A phenylalanine in a surface loop, flanked by an isoleucine and a glycine, marks the site we are examining on an Antitoxin SocA-like Panacea domain-containing protein from an unclassified Helicobacter.

The target sequence: MEALRVARYIINKCIELEKPISNLPLQKIIYFVHIGFLKKTGKRLITDKDFEAWQWGPVIRDVYHEYRIFGSNALSIPEENANLDLNESEKEVIDKIIDESTELPPWELVKRSHNPKGAWIKIYKEGSKNIIPSELIEEEAETLENE

The starting design, a 74-residue minibinder: NDPDNEESQLRPLTEAEAEAALEMLRSELREAEADGSAGGEADARRLRRFGRQLAVIHRQMGYPELYRRYRASQ

Folding the sequences together gives this model.
Amino acid sequence: MEALRVARYIINKCIELEKPISNLPLQKIIYFVHIGFLKKTGKRLITDKDFEAWQWGPVIRDVYHEYRIFGSNALSIPEENANLDLNESEKEVIDKIIDESTELPPWELVKRSHNPKGAWIKIYKEGSKNIIPSELIEEEAETLENE
Amino acid sequence: NDPDNEESQLRPLTEAEAEAALEMLRSELREAEADGSAGGEADARRLRRFGRQLAVIHRQMGYPELYRRYRASQ
């Protein structure tokens, strides 16, 4: 599924929850949704773009650049083309992760994205924005606790 | 000189930044509308939506200032 479509879904869900988010927490929630979906279903949610290891956690570059003009301001206008081709049980997996993530302040999302058993920590180098290999993300998914 | 500099994502836009972003979007919108292609039309819809987002942000900048002035007058 396209990264931008997943981002739009997350933005719209956050608006629906009356907890609109900004670009930086959006990037972290995209990662948590992707890896949580992988853990729960065994399937890759996002298939068209890679995650990169940036200073404040995993980022999909194209999504970051889409929303960077708004700074830390909340994204409150519903997006178009935000529907996901998922069954109801798969959407519930994503919705639960989004709901839980919106309860946390942005700095806590960043902290959790620096998971000491995770893919980001294994790739991150200061001053570099290296691609995080999908194999490492799969390994991290296996370490996640079942809810 | 880093276009991927995250510093701008750590704070809200200033009023000047919001106005500059809005002006830039207006320019891009005029170009997308002039394009006339399906790609140009899709870009125009996206840019109009983003313009609405910036307008909301700009209005919200006024609410904290008005509230602050109100409290100061009590």

Every structure and effect described here is computed, not measured. Mutations are always in the binder, and each variant is built from and compared with the best design so far.

Can Gln53Phe be regarded as beneficial for engaging the target?

Prediction: No, it is highly detrimental. From helix 3, the binder's Gln53 lies against target Phe70, Leu75 and Ile77, hydrogen-bonding to the Ser76 side chain and the backbone of Ala74, Ser76 and Ile77. The variant cannot be placed reliably, plausibly because phenylalanine cannot supply those bonds.

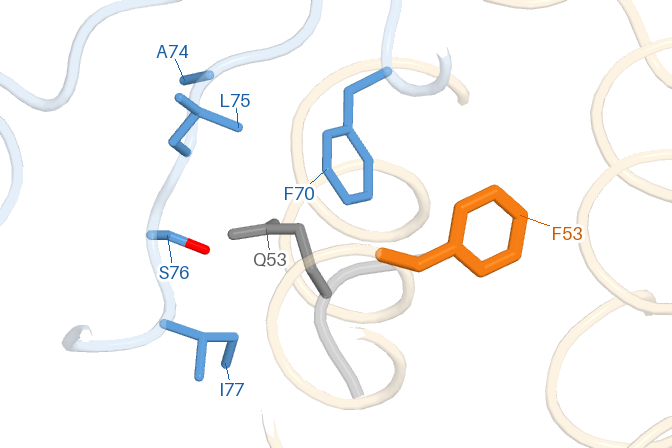
Gln53Phe laid onto the earlier pose, with the old side chain gray, the new one orange, and target Phe70 and Ala74 through Ile77 blue. Throughout, dashed lines are the polar contacts of just the one model drawn; the discussion ignores those that don't recur across predictions.

Any binding penalty from Ile57His?

Prediction: Yes, a penalty. Both helix 3 side chains touch target Phe70 and Asn73, and histidine adds a hydrogen bond to the target's Ala74 backbone, while binder Arg52 loses contact with target Ile77. A nonpolar side chain may simply suit this spot better.

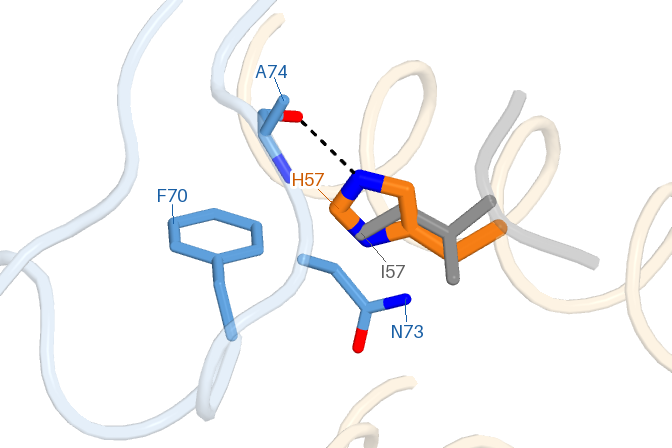
Ile57His beside target Phe70, Asn73 and Ala74.

How, does Glu6Asp change binding?

Prediction: It leaves binding as is. In helix 1, glutamate rests against target Trp54, Trp56 and Tyr64. The shorter aspartate leaves the tryptophans, but hydrogen-bonds to Tyr64 and forms a salt bridge with target Arg68, which loses its bond to binder Pro3. The exchanges apparently balance.

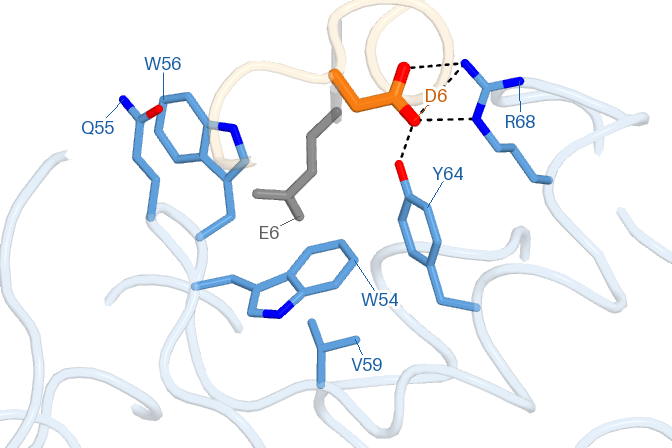
Glu6Asp among target Trp54, Trp56, Tyr64 and Arg68.

True or false: Arg11Asn costs the binder some binding?

Prediction: False; binding is retained. This loop residue hydrogen-bonds to target Ser72 through its backbone, which asparagine also does.

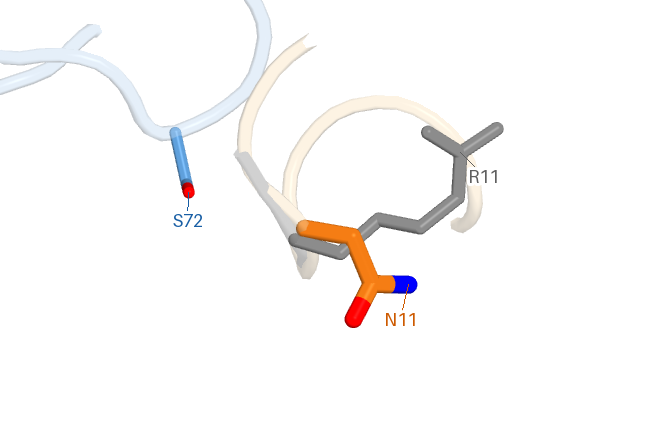
Arg11Asn next to target Ser72.

Does Leu10Asn benefit engagement of the target?

Prediction: No, it is inconsequential. The helix 1 leucine only grazes target Leu24, Trp56 and Ser72, and asparagine still brushes Trp56 and Ser72, so there seems little to lose.

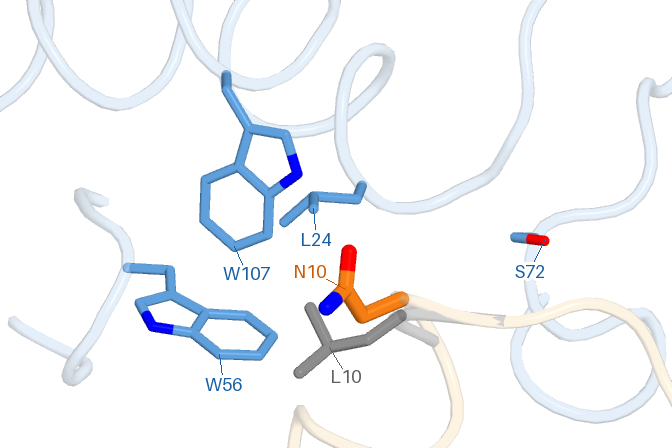
Leu10Asn near target Leu24, Trp56, Ser72 and Trp107.

Is there a binding penalty for Gln53Val?

Prediction: Yes, a large one, and no dependable arrangement of the complex emerges. Like phenylalanine, valine lacks the amide that bonds to the target's Ala74, Ser76 and Ile77, suggesting that excess bulk alone cannot explain the losses here.

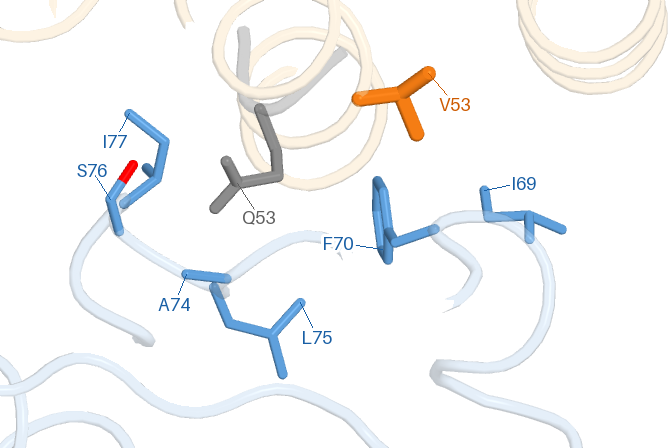
Gln53Val laid onto the earlier pose, with target Ile69, Phe70 and Ala74 through Ile77.

What does Gln9Asp/Phe50Arg do to binding?

Prediction: It erodes binding severely. Binder Gln9, in helix 1, hydrogen-bonds to target Asn23 and the Arg68 backbone, while binder Phe50, in helix 3, leans on target Glu66, Tyr67 and Phe70. With charges at both positions, the binder's placement becomes uncertain, and we cannot tell which mutation is responsible.

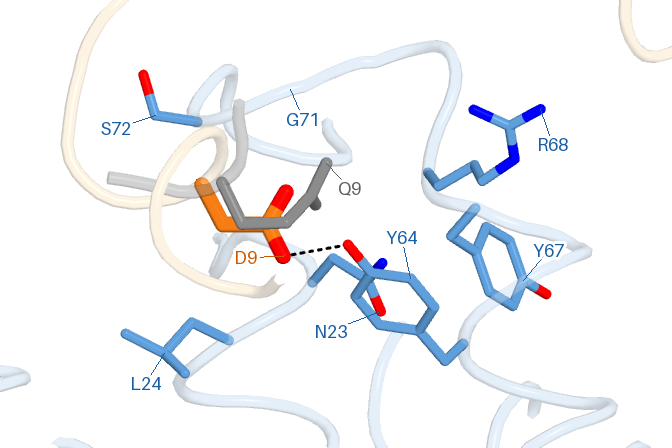
Gln9Asp with target Asn23, Tyr64, Arg68 and Gly71.

True or false: Gln53Asn gives up some binding?

Prediction: True, binding is lost, though less than with phenylalanine or valine. Asparagine keeps contact with target Phe70 and Ile77 and a hydrogen bond to Ser76, but loses Leu75 and the bonds to the target backbone. Its amide, one carbon shorter in reach, probably falls short.

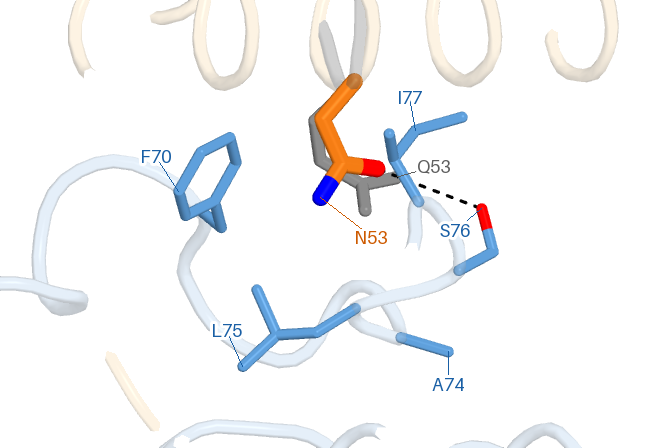
Gln53Asn facing target Phe70 and Ala74 through Ile77.

Can we call Gly51Leu beneficial for binding?

Prediction: Yes, it is beneficial, and this becomes the best design so far. Neither residue makes lasting contact with the target, so contacts do not explain the gain. Replacing a flexible glycine with leucine may steady helix 3.

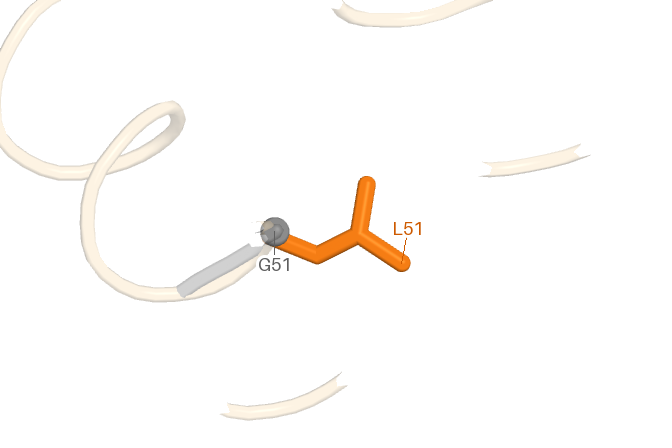
Gly51Leu, with no target residue close enough to draw.

Does Phe50His carry a binding penalty?

Prediction: None, and no bonus either. Histidine preserves the contacts with target Glu66, Tyr67 and Phe70 and adds a hydrogen bond to Glu66. Either flat ring seems to fit, and phenylalanine stays.

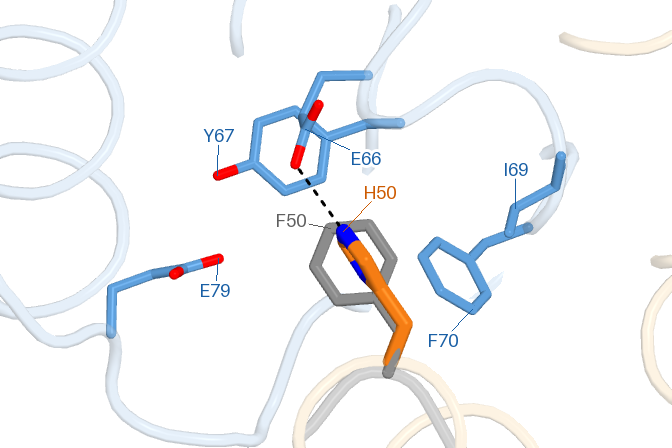
Phe50His against target Glu66, Tyr67 and Phe70.

Briefly, how does His58Leu alter binding?

Prediction: It boosts binding, and joins Gly51Leu in the best design so far. This helix 3 position has no persistent target contact before or after. Leucine might improve the binder's own fold, but the interface offers no explanation.

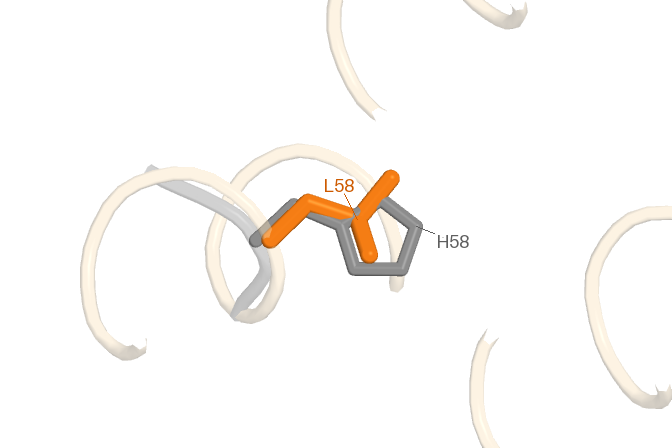
His58Leu, with no target residue within drawing distance.

True or false: Glu31Ala/Asp43Glu weakens binding?

Prediction: False; binding is retained. These positions, in helices 2 and 3 respectively, make no sustained contact with the target in either form. Neither mutation is kept.

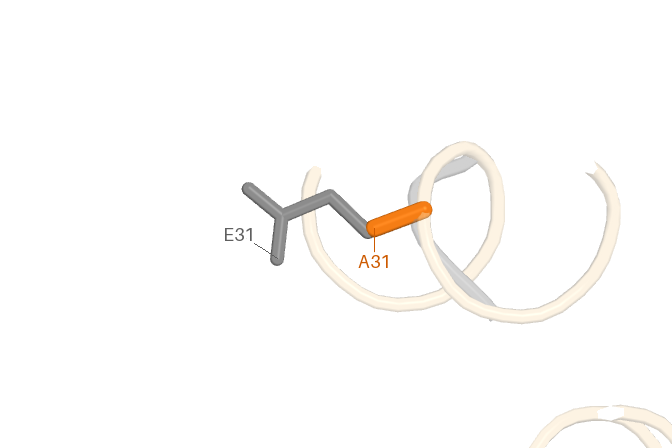
Glu31Ala, with no target residue near enough to show.

Is Gln9Trp/Leu54Met beneficial for engaging the target?

Prediction: No, it is detrimental. Tryptophan spreads over target Asn23, Leu24, Gln27, Val59 and Tyr64, but forfeits glutamine's hydrogen bonds to Asn23 and the Arg68 backbone. In helix 3, methionine meets target Phe70 more fully than leucine does. The lost bonds may outweigh the added packing, though neither mutation is tested alone.

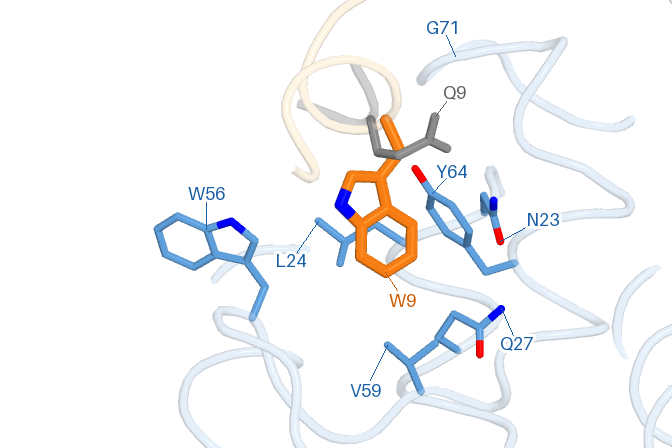
Gln9Trp among target Asn23, Leu24, Gln27, Val59 and Tyr64.

Any penalty to binding from Asn5Asp/Thr14Asn?

Prediction: None; it's a bonus, and both loop mutations enter the best design so far. Binder residue 5 keeps its backbone hydrogen bond to target Tyr64, while residue 14 stays off the interface. Nearby, the backbone of binder Asp2 gains a bond to target Arg68, and binder Glu6 trades target Tyr64 for contact and a hydrogen bond with Gln55. Extra negative charge near Arg68 may help, but the credit belongs to the pair.

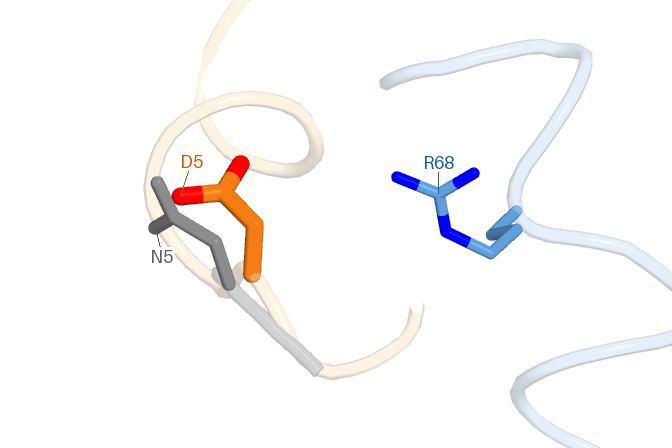
Asn5Asp near target Arg68.

What effect does Arg49His have on binding?

Prediction: It leaves binding about where it is. The helix 3 arginine forms salt bridges with target Glu79 and Glu80, whereas histidine touches target Ile77 and hydrogen-bonds to Glu79. Binder Arg46 picks up a salt bridge to Glu79, perhaps compensating.

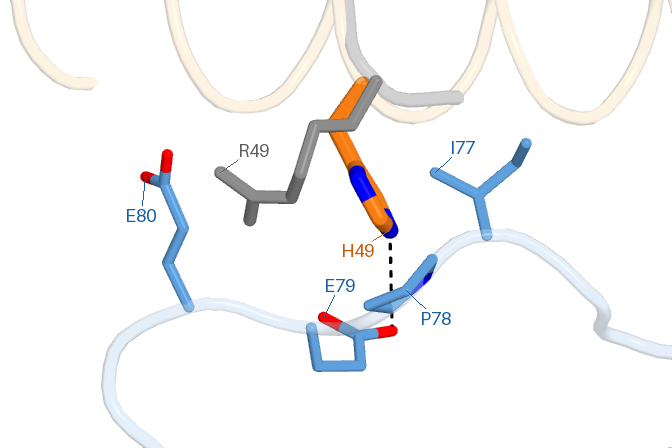
Arg49His alongside target Ile77, Pro78, Glu79 and Glu80.

True or false: Pro3Ile/Pro12Tyr sacrifices some binding?

Prediction: False; binding holds. Isoleucine keeps proline's contact with target His65 and its backbone bond to target Arg68, and now also rests against that arginine. Tyrosine settles onto target Ser72 and Asn73, which proline only skims. These loop gains may be offset as binder Glu6 loses some contact with target Gln55 and Trp56. The prolines stay.

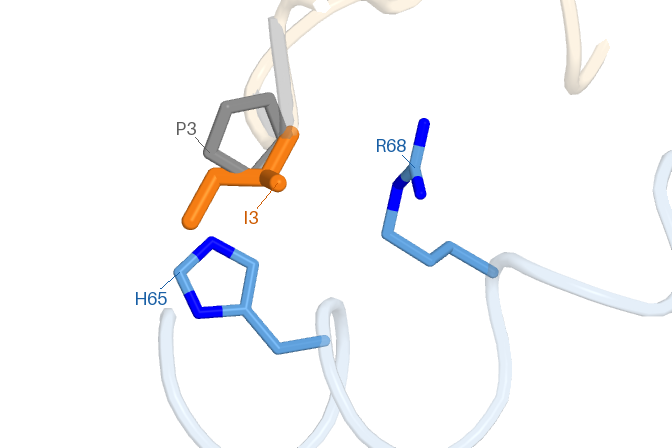
Pro3Ile beside target His65 and Arg68.

Can Met24Leu be counted as beneficial for binding?

Prediction: No, it makes little difference and is not kept. Methionine in helix 2 lies against target Ile69, which leucine scarcely reaches, so this contact appears to contribute little.

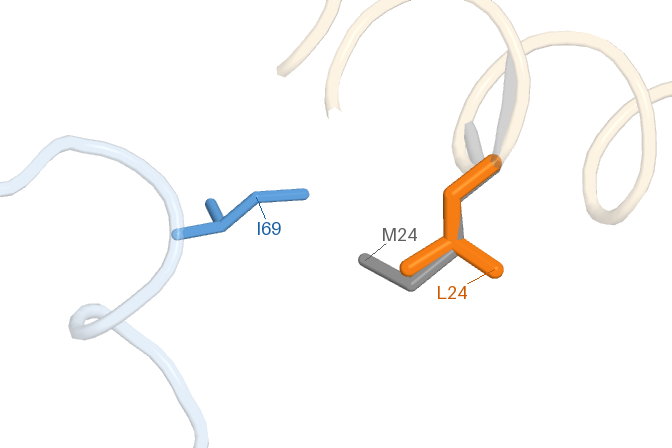
Met24Leu near target Ile69.

The best design overall carries Asn5Asp/Thr14Asn/Gly51Leu/His58Leu, has a confidently modelled interface, and is predicted to bind far better than the start.

Its sequence: NDPDDEESQLRPLNEAEAEAALEMLRSELREAEADGSAGGEADARRLRRFLRQLAVILRQMGYPELYRRYRASQ

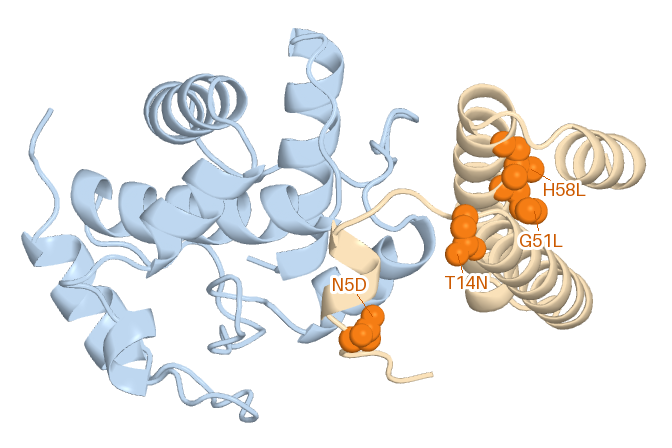
The final complex, with the target pale blue, the binder pale orange, and side chains that differ from the start as orange spheres.

So what does this target want? The predictions favor glutamine at binder position 53, long and polar enough to bond with the target backbone between Ala74 and Ile77. Around target Phe70, they favor a ring at binder position 50 and nonpolar isoleucine at 57. Glutamine at 9 also looks valuable, although that evidence comes only from paired mutations.

They also favor leucines at binder positions 51 and 58, off the interface, and aspartate at 5 together with asparagine at 14. Binder position 6 accepts either acidic residue, and 49, facing the target's glutamates, accepts arginine or histidine. What they advise against is shortening Gln53 or making it nonpolar, placing histidine at 57, and, more tentatively, trading the hydrogen bonds of Gln9 for bulk or charge.